Mutating a helical minibinder against prefoldin subunit 5

The starting design was a 73-residue minibinder, two helices joined by a loop, lying along the helices of prefoldin subunit 5 from Cicadellinae. Every structure and binding effect here was computed, and none was tested experimentally.

Target: MARPEELQAVDLSKLNIQQLVQVKMQVDQELNLLQDSMHSLKVAVNRFLDAKESLEKMTPECTGRGIMVPLTSSVYISGRIADASKVLLDIGTGFFIQRDLEGARDYFQRKVAFVKDQTEKIQAIGLEKSKIREVLVDVIETKLSQTASVSPKGKPTSRS

Starting binder: SRREEIRRLYREIPELLAEMVALQMEDPPGARGGADDPEARAAWERWERRTDRREEEHKRELKRLIAELRALQ

Here is the predicted structure of the unmutated complex.
Amino acid sequence: MARPEELQAVDLSKLNIQQLVQVKMQVDQELNLLQDSMHSLKVAVNRFLDAKESLEKMTPECTGRGIMVPLTSSVYISGRIADASKVLLDIGTGFFIQRDLEGARDYFQRKVAFVKDQTEKIQAIGLEKSKIREVLVDVIETKLSQTASVSPKGKPTSRS
Amino acid sequence: SRREEIRRLYREIPELLAEMVALQMEDPPGARGGADDPEARAAWERWERRTDRREEEHKRELKRLIAELRALQ
Repeated sequence: MARPEELQAVDLSKLNIQQLVQVKMQVDQELNLLQDSMHSLKVAVNRFLDAKESLEKMTPECTGRGIMVPLTSSVYISGRIADASKVLLDIGTGFFIQRDLEGARDYFQRKVAFVKDQTEKIQAIGLEKSKIREVLVDVIETKLSQTASVSPKGKPTSRS
Repeated sequence: SRREEIRRLYREIPELLAEMVALQMEDPPGARGGADDPEARAAWERWERRTDRREEEHKRELKRLIAELRALQ
């Protein structure tokens, strides 16, 4: 008949303050791992959005511009942008893929959508864990209040 | 024990997310100097299909790990 929230609170109330602090430290470590993962996901999303935004600045008026095209590291020829509606995607260390502008924008938008979907799943876990942390803090504070009013720390009572 | 399984999930879920991000950051096959090459286009399409398949595998695994975590918490 116990509900998950009620069972968790009852289980925690059976622990002493030292045990509760250890549980809170573990919960804090778990939350930090999720927050680090969230940060990494946000960085990835921002990189893909920056690439998409850069592609949105390309216009058909760029067609026909003169450029220098390398044949070798030392020899160049003149050339022109043949079609500004197609771009070479520079992903990573200089690899290029020719795609039309709509296809290039869609490519990065799909990456953003994928990462955002995973981010939402992790945010939900983080929220659930944060609620557990709040309960831990409340239980610890309650026990500290009870200990302070009943028995001062540091007084040994050895009799056996 | 239940706590050991929860600790495992909190390790494995970030590891899987790192793999998912790394997959998104992988360089596609290059077409340097041969942008309209049909072989380069085919290589890109094969890479894209493999990447899509790996994404779906990762999504299923993440969903399963999250469900397991919620069942234990």

On the binder's first helix, Tyr10, Leu17, Met20, Val21, Gln24 and Met25 rested against the target. Loop residue Pro28 touched target Ile91, and the second helix added packing and salt bridges. Each variant was compared with the template, the best design up to then. All mutations are in the binder.

1. The predicted effect of D27Y with K59W was to reduce binding sharply. Asp27 had grazed the target's Ile91–Thr93 loop, and Lys59 had leaned on target Phe114. Two bulky rings may have crowded these sites, but the variant had no reliable pose to check.

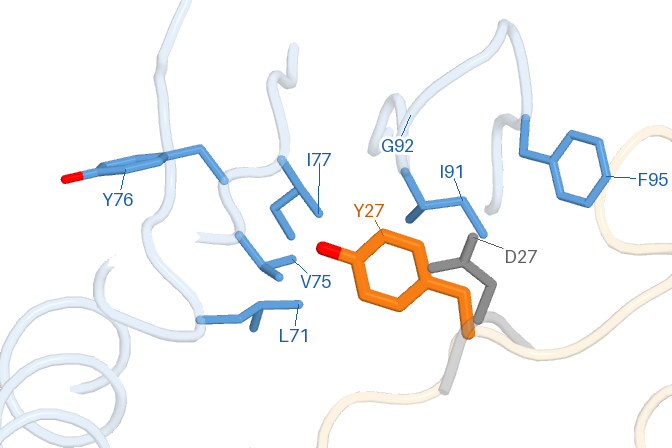
D27Y near target Ile91, Gly92 and Phe95, with the old side chain gray, the new one orange and target residues blue. Here and below, any dashes link polar atoms that lie close in one sampled model; some don't hold up in repeat predictions, and the text doesn't count them.

2. Once E26L and L62D were made, the modeled interaction was badly undermined, with no dependable pose. Glu26 had lacked a steady partner, but Leu62 had packed against target Gln118. Putting a short, charged side chain into that packed site was the likelier problem.

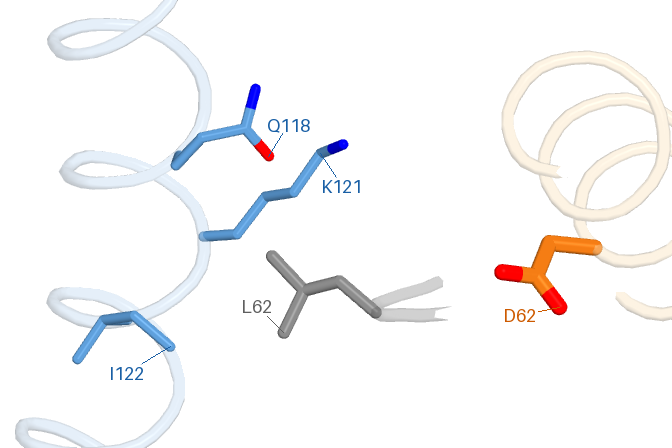
L62D, overlaid on the template's pose, near target Gln118, Lys121 and Ile122.

3. Under Y10R, E55W and K59R, predicted binding was far worse, and placement became uncertain. Tyr10 had bridged target Glu30, Leu34, Ile125 and Lys129, while Glu55 and Lys59 had touched target Phe114. Arginine probably replaced the broad ring poorly, though three simultaneous mutations obscured the cause.

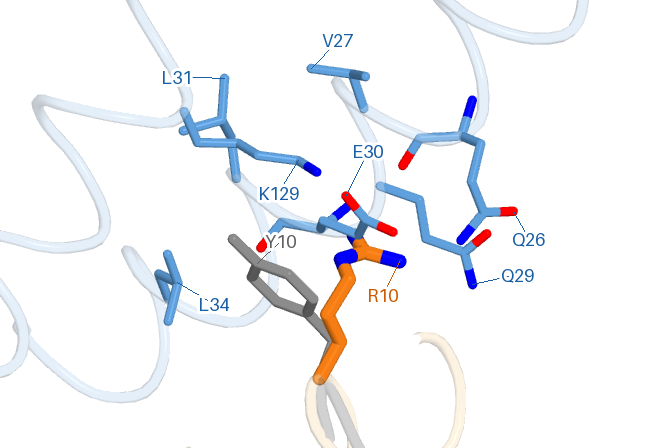
Y10R, overlaid on the template's pose, near target Glu30, Leu34 and Lys129.

4. With Q73Y in place, the target was predicted to be engaged worse than by the template. The terminal Gln73 had hydrogen-bonded to target Lys129, and the variant could not be placed reliably. A flexible amide presumably met that lysine more easily than a rigid ring did.

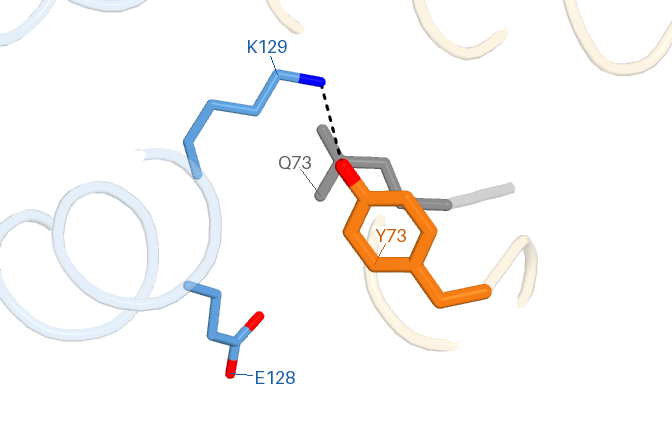
Q73Y beside target Glu128 and Lys129.

5. After R7F, the complex was expected to form less readily. Arg7 had only brushed target Gln26, and phenylalanine brushed Gln26, Gln29 and Glu30. These polar neighbors probably offered a hydrophobic ring little, even though binder Leu17 and Gln24 gained packing elsewhere.

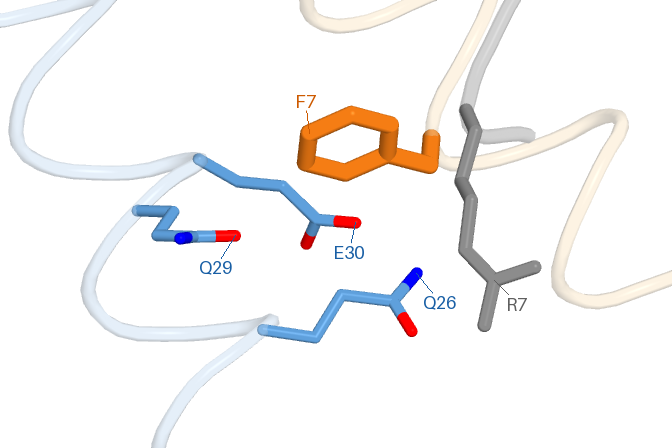
R7F near target Gln26, Gln29 and Glu30.

6. Combining Y10K, A35Q and D36E greatly reduced predicted binding and left the pose unresolved. Neither Ala35 nor Asp36 had held a steady contact, so suspicion fell on losing Tyr10, whose ring had covered target Leu34 and Ile125. A changed loop shape could also have contributed.

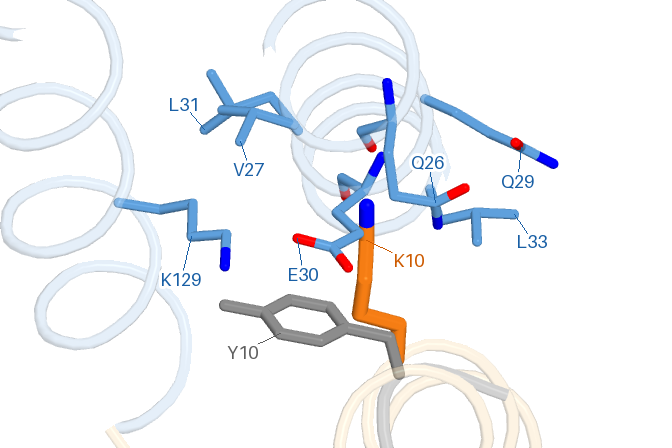
Y10K, overlaid on the template's pose, near target Glu30, Leu33 and Lys129.

7. Once R41Q and K59R were made, the predicted interaction was strengthened, and this variant became the template. Position 41 went from no steady contact to grazing target Gln98. Arg59 gave up the lysine's packing on target Phe114 and sat near the like-charged Lys121, hardly an obvious benefit. Elsewhere, binder Val21, Gln24 and Ala31 gained target Ser40, Val115 and Phe95, respectively, while Met25 lost Phe48. Better overall seating may explain the gain, but neither mutation was tested alone.

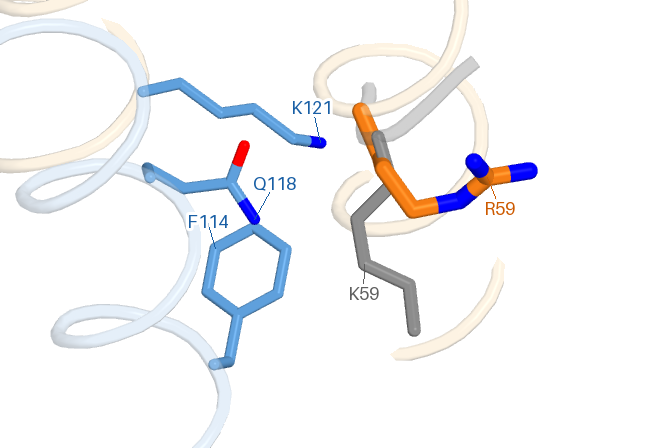
K59R near target Phe114, Gln118 and Lys121.

8. Under I66Q and R70N, computed binding was much worse, and no trustworthy pose emerged. Ile66 had packed against target Lys121 and Ile125, and Arg70 had formed a salt bridge with target Glu128. The two amides removed a hydrophobic side chain and a positive charge, and either loss could have mattered.

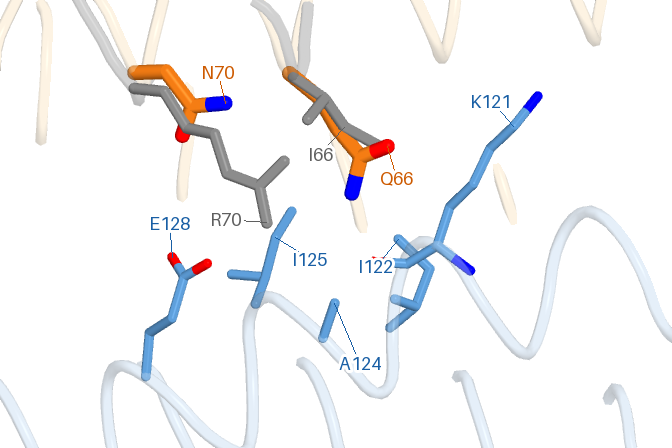
I66Q and R70N, overlaid on the template's pose, near target Lys121, Ile125 and Glu128.

9. With D37N, Q41S and L69M in place, predicted engagement fell far below the template's, and the pose was uncertain. Asp37 had lacked a steady partner, Gln41 had skimmed target Gln98, and Leu69 had packed against target Ile125. These contacts did not explain so large a loss from fairly mild substitutions.

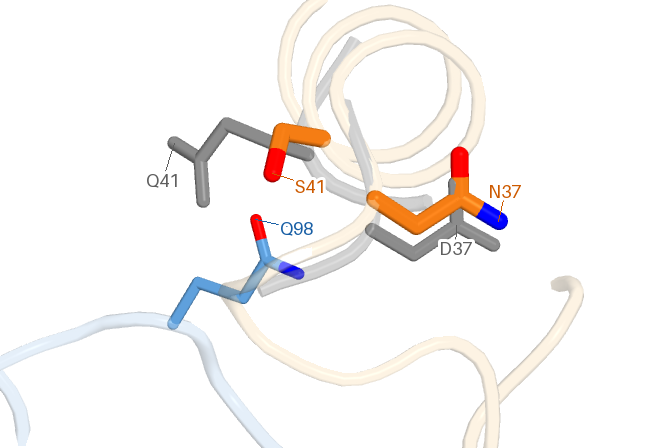
Q41S and D37N, overlaid on the template's pose, with target Gln98.

10. After P28R, the complex was predicted to form far less readily. In this template Pro28 lay against target Phe95, whereas arginine lay against Ile91 and Gly92. Proline restricts the backbone, so replacing it may have loosened the binder's loop.

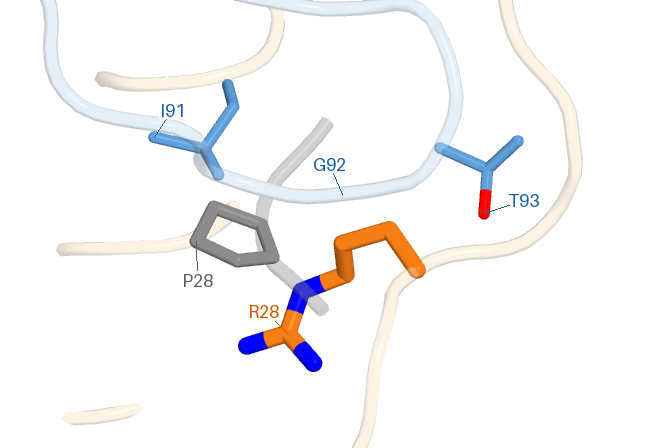
P28R near target Ile91, Gly92 and Thr93, with the template overlaid on the variant's pose.

11. Together, P28I, G33I and A40T cut predicted binding steeply. Position 28 traded target Phe95 for Ile91, position 33 went from skimming Phe96 to packing on Phe95, and Thr40 newly grazed Ile97. Binder Leu17 and Val21 also switched partners. Added hydrophobic bulk may not have compensated for losing the backbone preferences of proline and glycine.

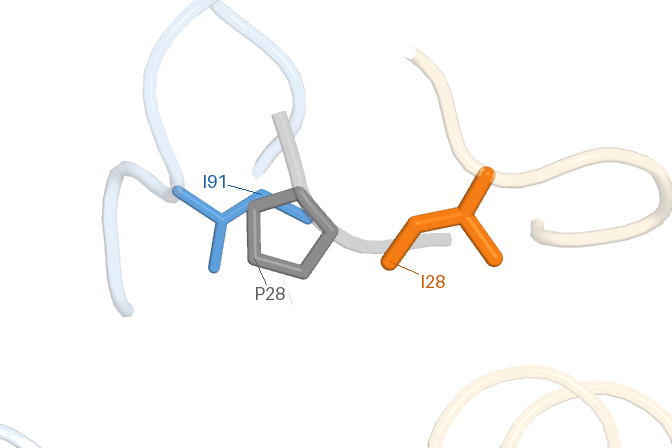
P28I beside target Ile91, with the template overlaid on the variant's pose.

12. Once D27N and E55L were made, the computed interaction was severely weakened. Asn27 gained a hydrogen bond to target Thr93, where aspartate had made only glancing contacts nearby, and Leu55 touched target Phe114 as glutamate had. However, binder Val21, Ala31 and Trp47 lost target Ser40, Phe95 and Tyr107. Those losses, or the removal of two negative charges, may have outweighed the gains.

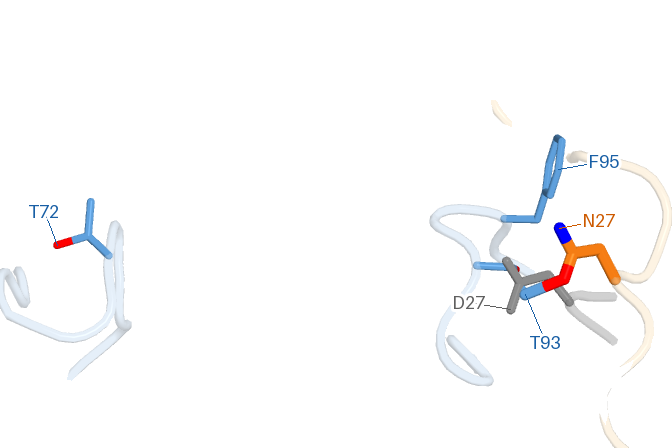
D27N near target Thr72, Thr93 and Phe95.

13. Under A35P, H58Y and L72A, predicted binding was better, making this the new template. Ala35 had skimmed several target strand residues, whereas Pro35 packed against Leu88. Positions 58 and 72 had no steady contact before or after, and binder Gln24 and Ala31 lost target Phe114 and Phe95. A stiffer loop resting on a hydrophobic side chain was a plausible explanation, though the proline was never isolated.

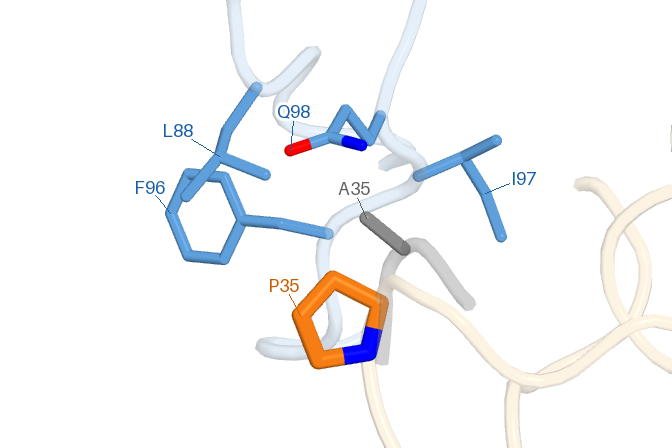
A35P near target Leu88, Phe96, Ile97 and Gln98.

14. With M25F and E48G in place, modeled engagement was far poorer than the template's, with no reliable pose. Met25 had rested on target Ala44 and Arg47. Glu48 had formed salt bridges with target Arg99 and Arg110 and touched Tyr107. Glycine could make neither bridge and tends to destabilize helices, while phenylalanine may have fitted less easily than flexible methionine.

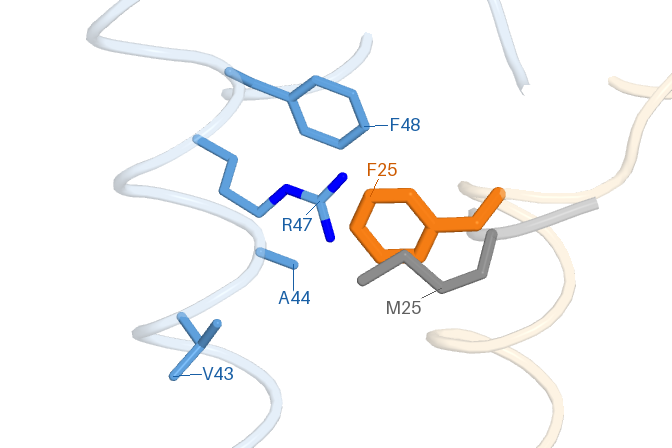
M25F near target Val43, Ala44, Arg47 and Phe48.

15. After I13Y and P35Q, the complex was expected to form much less readily. Ile13 had brushed target Ile122, while tyrosine packed against Ile125. Gln35 kept only a trace of the proline's contact with target Leu88. The binder shifted, parting its Tyr10 from target Leu34 and its Gln24 from Phe48, perhaps because the larger ring pushed on the interface.

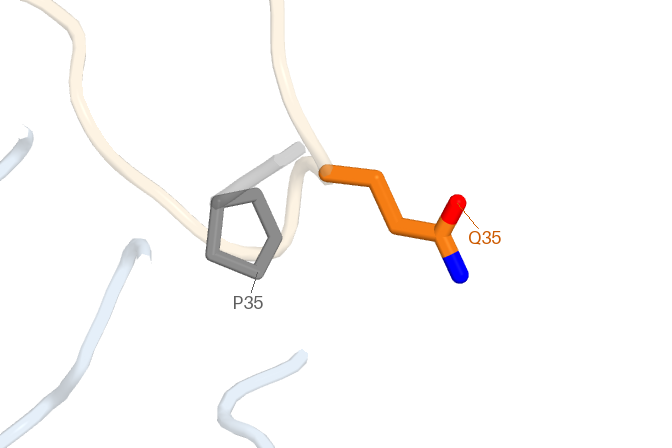
P35Q, with the template overlaid on the variant's pose and no target residue close enough to draw.

16. Pairing A31M with E48W reduced predicted binding drastically and left placement in doubt. Ala31 had lightly touched target Phe95, Phe96 and Ile97. Tryptophan, like glycine earlier, removed the charge facing target Arg99 and Arg110. This suggested that position 48 needed an acid, although both tests included a second mutation.

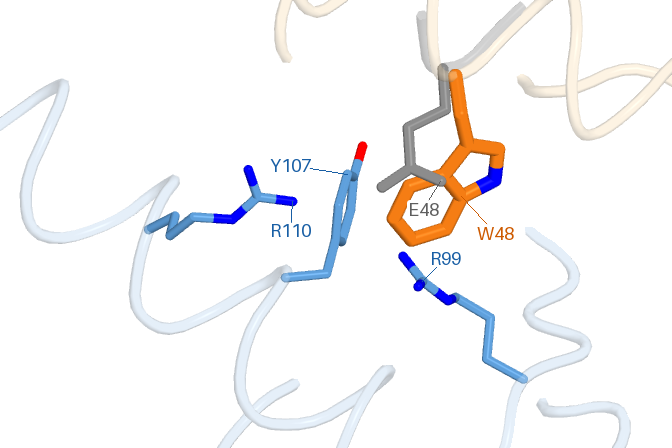
E48W near target Arg99, Tyr107 and Arg110.

17. Once Y10F, D27Q and D36Y were made, the predicted interaction was weakened. Phe10 kept the tyrosine's partners and added target Ile125. Gln27 lost the aspartate's packing on target Gly92 and Thr93, and Tyr36 replaced a hydrogen bond to target Gln98 with simple packing. The loop mutations therefore looked the likelier cause.

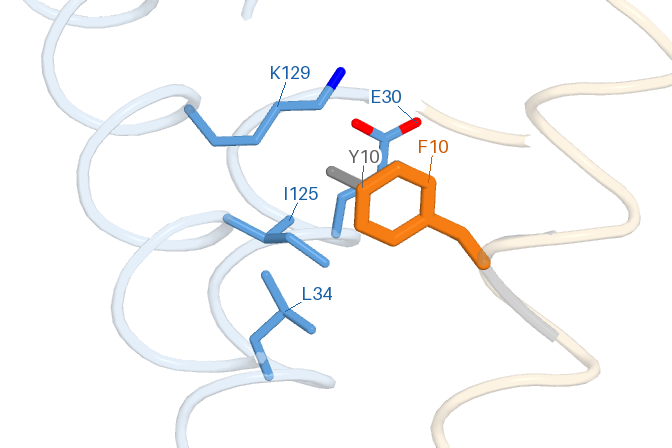
Y10F among target Glu30, Leu34, Ile125 and Lys129.

18. Under R2A and Y10W, computed binding was far worse. Position 2 lost only a fleeting contact with target Gln8. Trp10 kept the tyrosine's partners and reached target Ile125, but binder Leu69 lost that same residue. The larger ring may have displaced the second helix.

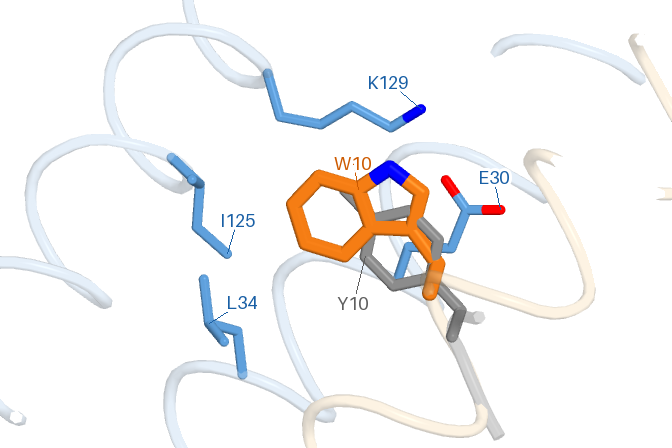
Y10W among target Glu30, Leu34, Ile125 and Lys129.

19. With P14H in place, the target was predicted to be engaged better than by the template, and the mutation was kept. Pro14 had grazed target Leu33 and Ser37, whereas histidine packed against Leu33. Binder Arg3 gained a backbone hydrogen bond to target Gln26, and Gln24 and Arg59 regained Phe114, although Glu48 lost its bridge to Arg99. Removing a mid-helix proline probably helped the first helix sit more regularly.

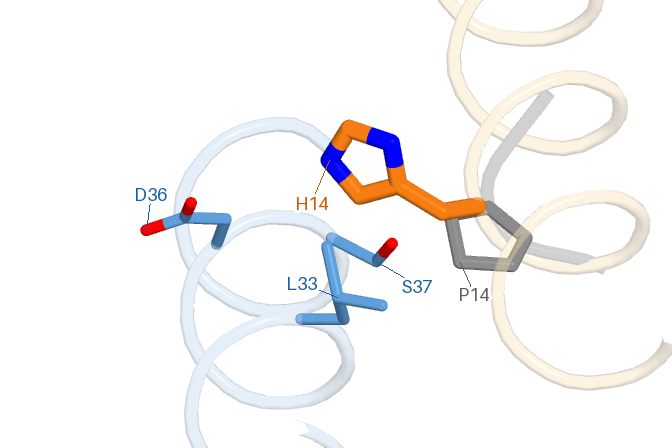
P14H near target Leu33, Asp36 and Ser37.

This last variant was the best overall, carrying P14H, A35P, R41Q, H58Y, K59R and L72A. It had a confidently modeled interface and was predicted to bind far better than the starting design.

Final binder: SRREEIRRLYREIHELLAEMVALQMEDPPGARGGPDDPEAQAAWERWERRTDRREEEYRRELKRLIAELRAAQ

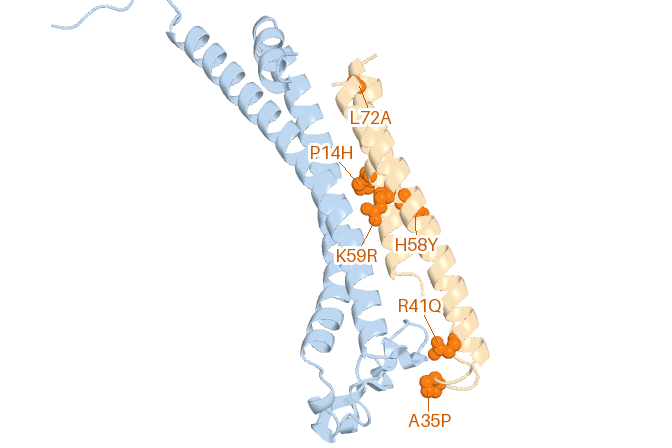
The final complex, with the target pale blue, the binder pale orange and side chains that differ from the start as orange spheres.

The predictions favored a long, largely hydrophobic contact along the target's helices, with polar anchors. On the binder, that meant Tyr10 against target Leu34 and Ile125, His14 against Leu33, and aliphatic side chains at 17, 20, 21, 25, 62, 66 and 69. Binder Gln24 and Glu55 met target Lys111 and Phe114, while Trp44 covered Ile91, Ile97 and Tyr107. The models also favored an acid at 48 for target Arg110, a base at 70 for Glu128, and an amide at 73 for Lys129.

Proline was favored at loop positions 28 and 35 but disfavored at helical position 14. The predictions argued against rings at 7 and 73, replacing Tyr10 or Asp27, and making 62 or 66 polar, although most of that evidence came from combined mutations. A new local contact often came with worse predicted binding, so the seating of the whole binder mattered too.